Point mutations in a minibinder against a bacterial ketol-isomerase

The starting design is a 64-residue minibinder with four helices. It rests mainly through its second and third helices on the target, bacterial 4-deoxy-L-threo-5-hexosulose-uronate ketol-isomerase.

Target sequence: MKLRASTDREGLRRMTAQDIRDTFVIGDLFRPGEVAMTYVEVDRAVVGSAVPLDAPLGLPTDRRLAARYFCERREMGVINIGAPGWISLDGVRHELDTHDSLYVGRGVEAVVFGGGSTDAPARFYFVSYPAHAAHPSRVVRKDEARTIQAGDQKTANRRVIRQSIRPGIVETCQLVMGFTELEPGNVWNTMPPHTHGRRSEIYMYFDVAPAARVMHIMGEPSEPRTVFMDDGEAVFSPSWSMHSGVGTADYRFVWSMGGENLDFDDMDTLTLAQLR

Starting binder sequence: PDERFAPVGASPQQRQMFVELAAPMLKQNGGRLEDDFEEFLKLLYSDEQLEQIKDEAREIVARQ

Folding the sequences together gives this model.
Amino acid sequence: MKLRASTDREGLRRMTAQDIRDTFVIGDLFRPGEVAMTYVEVDRAVVGSAVPLDAPLGLPTDRRLAARYFCERREMGVINIGAPGWISLDGVRHELDTHDSLYVGRGVEAVVFGGGSTDAPARFYFVSYPAHAAHPSRVVRKDEARTIQAGDQKTANRRVIRQSIRPGIVETCQLVMGFTELEPGNVWNTMPPHTHGRRSEIYMYFDVAPAARVMHIMGEPSEPRTVFMDDGEAVFSPSWSMHSGVGTADYRFVWSMGGENLDFDDMDTLTLAQLR
Amino acid sequence: PDERFAPVGASPQQRQMFVELAAPMLKQNGGRLEDDFEEFLKLLYSDEQLEQIKDEAREIVARQ
């Protein structure tokens, strides 16, 4: 399992574009027939993916976790961004259509990803954090998420925010997870930008058209940095970093947060004038 | 062209967002934008439009 070590704001200020990719970007997701995992030192997150083909894939543990099985001391959120599939939790199968999510509580020993076909596989993305308590596992269907329409066509940030794993739907220790769909002709995510002084956040960009580009915006508000993101890549934001992004066309992204406080609205919104 | 959808970057509000993002980059990097940011803007703007955006950002920096 790869490691993404933490850095501070002074470290980011000195980075080249390649250093930013090597430090903050996770780009080896969604390899067919594999489970991919990266340990993110910030908030002790694990970011990963599973693309089962004809054979189901078991979620392994890793030496970096120092655990007998992956979820021994961790909770996990999963979303399917591919064809319909299933996840088995200790032998109990859960069906996930496209954009359905699954919360996996601490203590689940066997997690198995399956379904789809070699030509149209399920594509599971997951984020995991340490958990101090066990909470019941649960499927959250796309239409069960708390849905918010945000932004305006005039500012090109009109989007649908779907809060799947959140208070009032799923009880968790620290994990909050959902996804956002930009409406046709809209290209800005998280505009105005904001920071989360109490949490870190991870974006995974998907449904980025082959000819489109996405530029992720990060860092301290007075020292913004940028990095291009490809389809299926994730980027993490430390608590001190703002996050926002813009594309040349509409796209989707998964967002997840760990750390302190669970409310989606627990954020510090910036104005563009504060980017000084 | 479909008038329901303005091109990305065409609206005054979007253009102003880029001006505001450019200002701290110019201040921090000795009058230069980050290469990726400039490359992205070149996907949206002509060379003349990009220079105007930089000029407006320089004015923001000068007022600080």

In binder helix 2, M17, F18 and L21 meet a nonpolar surface formed by target W188, M191, I217, L272 and L275. Helix 3 lies across the target strands that carry M215, T226 and F228, and binder E34, in the loop between these helices, pairs with target R225 and hydrogen-bonds to T226.

All structures here, and the effect of every mutation, are computed rather than measured. Each round mutates the best design so far, called the reference, and is compared with it.

1. Binder I60, in helix 4, rests against R276, the target's last residue. What does I60L do?

Result: Predicted affinity is about the same, and the starting design remains the reference. L60 keeps no consistent contact with the target, which suggests that the isoleucine's contact contributes little.

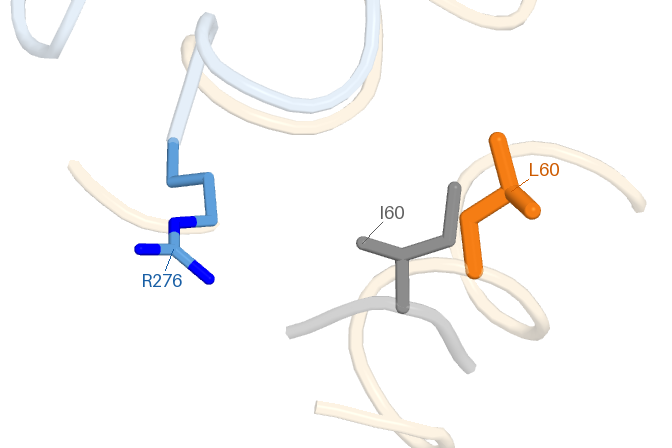
I60L beside target R276, with the old side chain in gray, the new one in orange and the target in blue. The close-ups each come from a single predicted structure, whose polar contacts are dashed; only those that persist from model to model count as bonds in the text.

2. Binder M17, in helix 2, sits among target W188, M191 and L272. How does M17Q fare?

Result: The mutation is expected to hurt, so M17 stays. The variant cannot be placed on the target with confidence. Glutamine is close to methionine in length, but its polar amide is probably a poor match for these nonpolar neighbors.

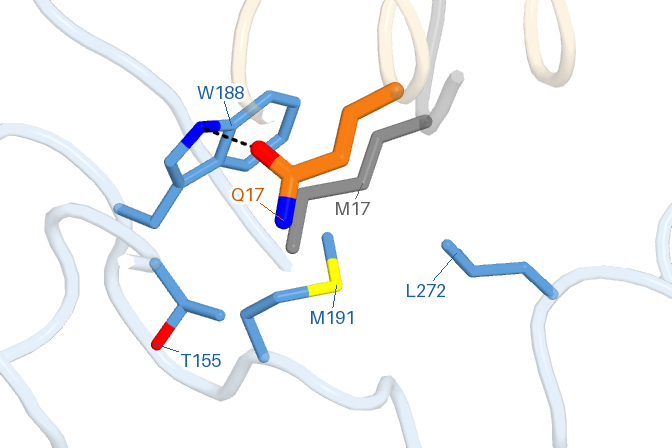
M17Q with target T155, W188, M191 and L272.

3. Farther along helix 2, binder Q28 lies against E223 in a target loop. What follows from shortening it with Q28N?

Result: Computed binding goes up, and the Q28N variant becomes the reference. N28 hydrogen-bonds to the backbone of target S222. A shorter, less flexible side chain may settle more easily beside this loop, though the new bond need not be the cause of the gain.

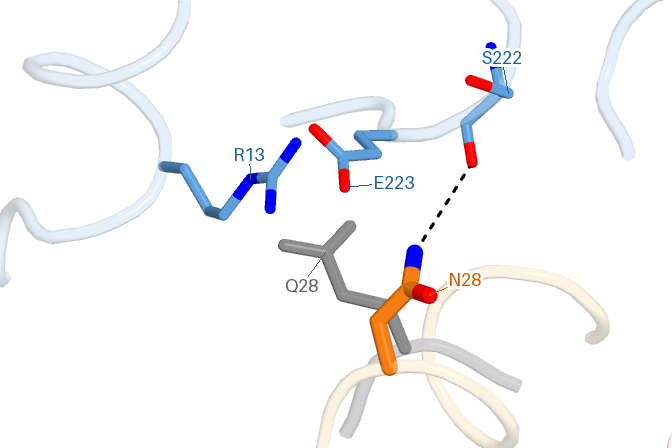
Q28N with target R13, S222 and E223.

4. Binder P24, also in helix 2, contacts target P224 and L275. What is the effect of P24Q?

Result: Predicted affinity is far lower, and the mutation is dropped. No reliable bound arrangement emerges. Although glutamine usually suits a helix better than proline, the compact ring may fit this spot closely or give the helix a shape that matches the target.

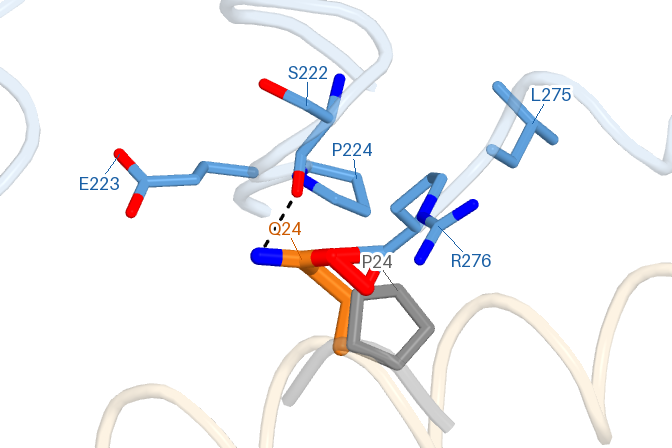
P24Q near target P224, L275 and R276.

5. In helix 3, binder D36 leans on target F228. How does the nonpolar replacement D36V compare?

Result: D36V is predicted to impair binding severely, so D36 is retained. The variant's position on the target is uncertain, leaving no contacts to explain the loss. One possibility is that aspartate stabilizes the beginning of helix 3, a role for which branched valine is poorly suited.

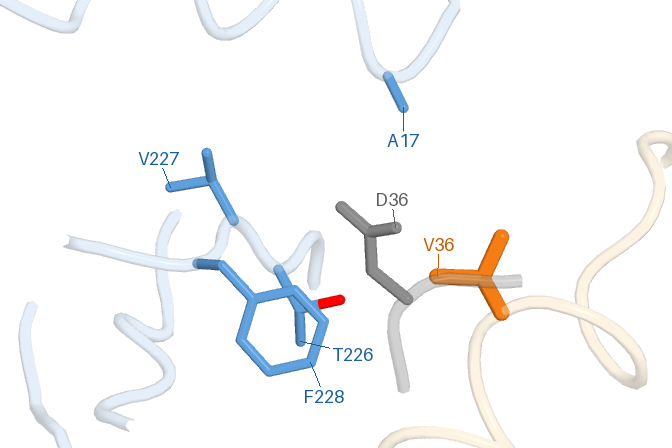
D36V laid onto the earlier design's pose, with target A17, T226, V227 and F228.

6. Binder E20, in helix 2, touches target L272 and forms a salt bridge with R276. What happens with E20A?

Result: Computed binding is essentially unchanged, and the reference keeps E20. A20 still touches L272, but the salt bridge disappears, as does the contact between binder I60 and R276. These interactions seem dispensable, perhaps because water competes well for charges at the end of the target chain.

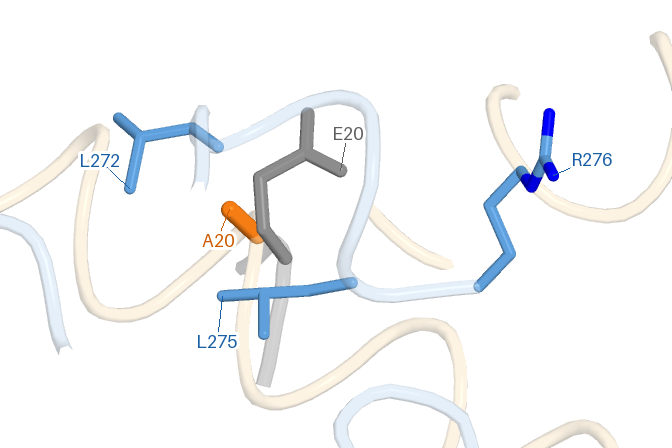
E20A with target L272, L275 and R276.

7. Binder P24 still sits against target P224 and L275. What does a nonpolar side chain do there, in P24M?

Result: Computed binding goes down sharply, and proline stays. Again the complex cannot be modelled with confidence. Since glutamine and methionine both fare badly, polarity alone is an unlikely explanation. Their greater length, or the loss of proline's backbone constraint, would account for both.

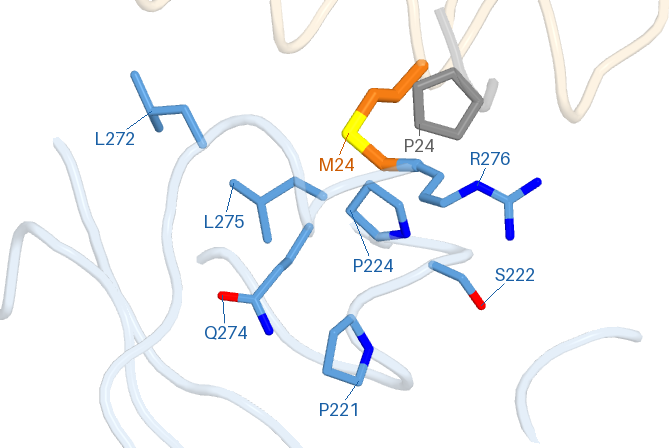
P24M among target residues including S222, P224, L272 and L275.

8. Early in helix 2, binder Q14 contacts target A156 and W188. What comes of removing its side chain with Q14G?

Result: The mutation is predicted to improve binding and joins Q28N in the reference. G14 only grazes W188. Elsewhere, binder F5 gains a contact with target T248, while binder P24 loses its contact with L275. Removing the side chain may let the binder settle at a more favorable angle, outweighing glycine's usual cost in a helix.

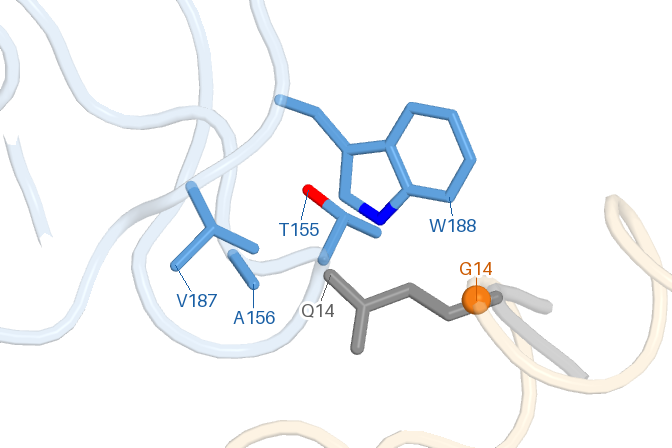
Q14G with target T155, A156, V187 and W188.

9. The binder's terminal residue, Q64, makes only glancing contact with target R276. How does Q64V turn out?

Result: Predicted affinity holds roughly level, and the mutation is not carried forward. V64 brushes R276 just as lightly. With so little surface involved, the choice between these side chains probably matters little.

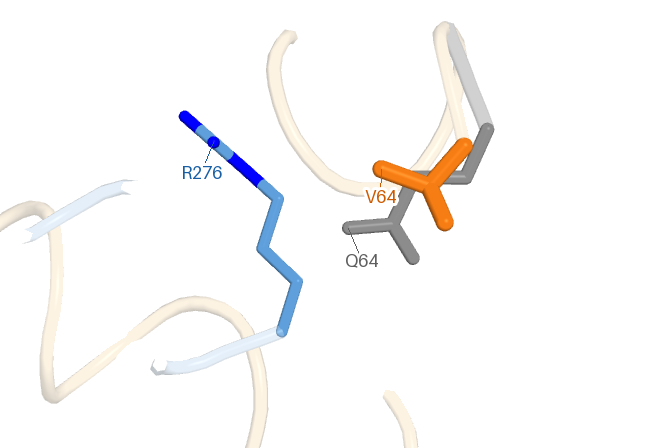
Q64V beside target R276.

10. Binder F40, in helix 3, is surrounded by target R213, M215, F228, V246, G247 and T248. What does the larger aromatic ring of F40W do?

Result: F40W is expected to hurt badly, so the reference is unchanged. The prediction offers no trustworthy placement for this variant. A plausible reading is that the site has room for phenylalanine but does not comfortably take tryptophan's double ring.

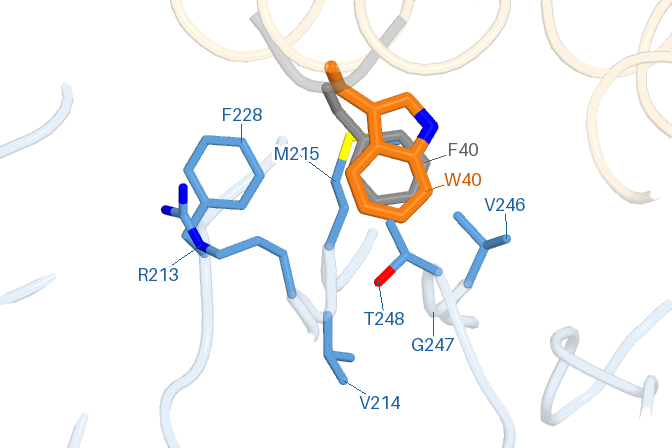
F40W with target R213, M215, F228 and V246 among the surrounding residues.

11. Binder N28 hydrogen-bonds to the backbone of target S222. What happens when N28I replaces its amide with a hydrocarbon?

Result: There is no clear change in computed binding, and N28 stays. I28 cannot make the hydrogen bond and rests on target E223 instead. The bond therefore appears replaceable by packing. Asparagine and isoleucine are both shorter than the original glutamine, which may matter more than polarity.

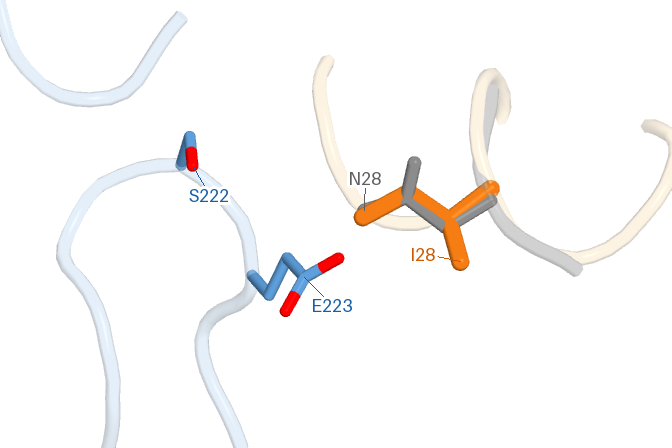
N28I with target S222 and E223.

12. Binder F40 contacts target R213, M215, F228 and the stretch from V246 to T248. How does the smaller side chain of F40L compare?

Result: The mutation is predicted to be about neutral, and the reference keeps F40. L40 reaches only M215 and F228. Elsewhere, binder S11 gains a hydrogen bond to the backbone of target K154, and binder Q64 settles against R276. Leucine may preserve the most useful part of the packing, or the new contacts may offset what it loses.

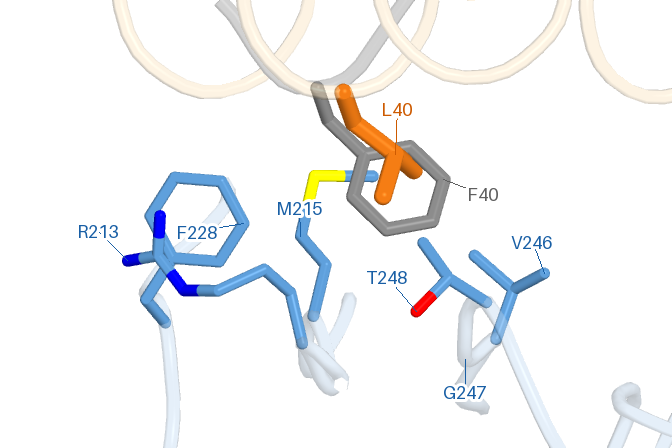
F40L with target R213, M215, F228, V246, G247 and T248.

13. In the current reference, binder M17 touches target W188, M191, P193, L272 and L275. What is the effect of M17R?

Result: Predicted affinity is lower, and methionine is retained. R17 still lies against W188, M191 and L272 and adds a hydrogen bond to the backbone of target T155. Binder P24 regains L275, while binder E20 loses its salt bridge with R276. As with glutamine, the likely cost is a polar group in a nonpolar patch, which the hydrogen bond does not seem to repay.

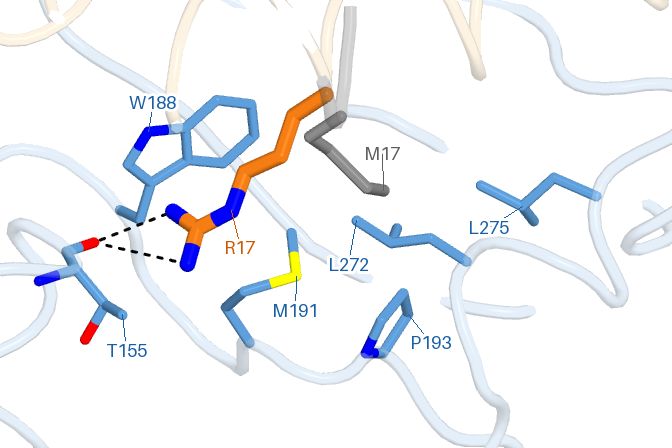
M17R with target T155, W188, M191, P193, L272 and L275.

14. Binder S11, in the loop before helix 2, lightly brushes target K154 and T155. What does S11N do?

Result: Computed binding goes up by a large margin, and S11N enters the reference. N11 hydrogen-bonds to the backbone of K154, while binder V8 gains a contact with target T248 and binder Q64 with R276. Asparagine's extra reach probably lets it meet the target backbone more readily than serine does, which may steady this end of the binder.

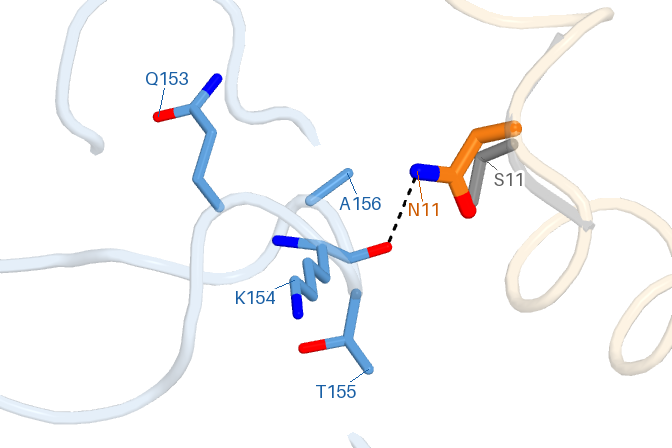
S11N with target Q153, K154, T155 and A156.

15. With N11 in place, binder F40 still contacts target R213, M215, F228, V246, G247 and T248. How does F40W fare in this background?

Result: Predicted affinity is again far lower, and F40 stays. This time the contacts can be read: W40 keeps all of phenylalanine's partners and adds target V214, but binder E39 loses its salt bridge with R213. The larger ring may crowd the site and disturb that pair, so touching more of the target need not mean fitting it better.

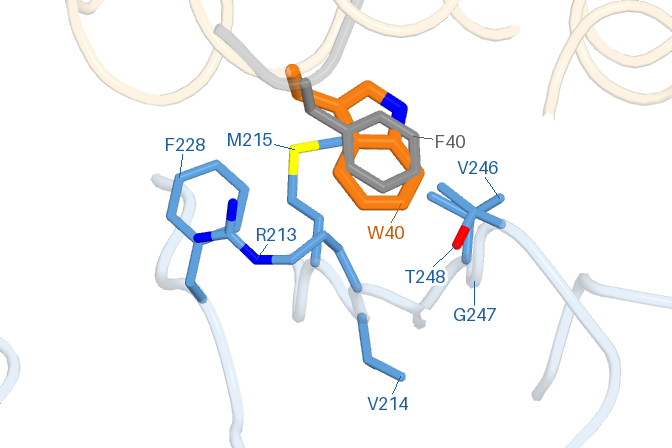
F40W with target R213, V214, M215, F228, V246, G247 and T248.

The best design overall is S11N+Q14G+Q28N, from round 14. Its predicted affinity is far higher than that of the starting design, and its interface is modelled with confidence.

Final binder sequence: PDERFAPVGANPQGRQMFVELAAPMLKNNGGRLEDDFEEFLKLLYSDEQLEQIKDEAREIVARQ

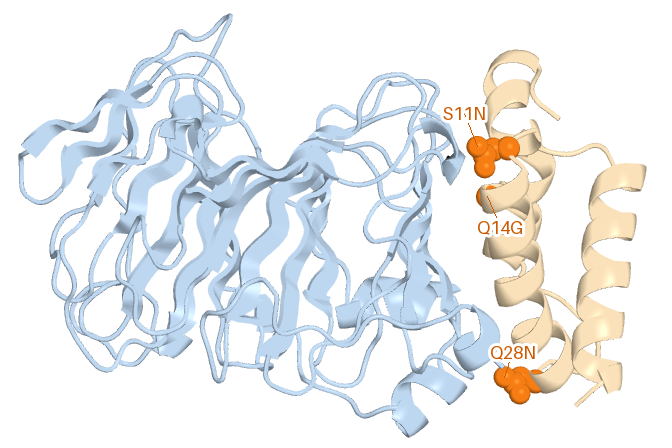
The whole final complex, with the target in pale blue, the binder in pale orange and the side chains that differ from the start as orange spheres.

Against this target, the predictions favor two nonpolar anchors of suitable size. In binder helix 2, M17 covers the patch around target W188, M191 and L272, and P24 sits against target P224. In helix 3, position 40 takes phenylalanine, or about equally leucine, against target M215 and F228. Binder F18, L21 and F37 extend this packing, and E34 and E39 pair with target R225 and R213, although no round mutates these positions.

Around the anchors, the predictions favor asparagine at binder position 11 to reach the backbone of target K154, glycine over glutamine at 14, and asparagine or isoleucine at 28. They are largely indifferent to the mutations tried at 20, 60 and 64, all near target R276. The changes to avoid, because they are expected to weaken binding, are a polar or charged side chain at 17, a long side chain in place of P24, valine in place of D36, and tryptophan at 40.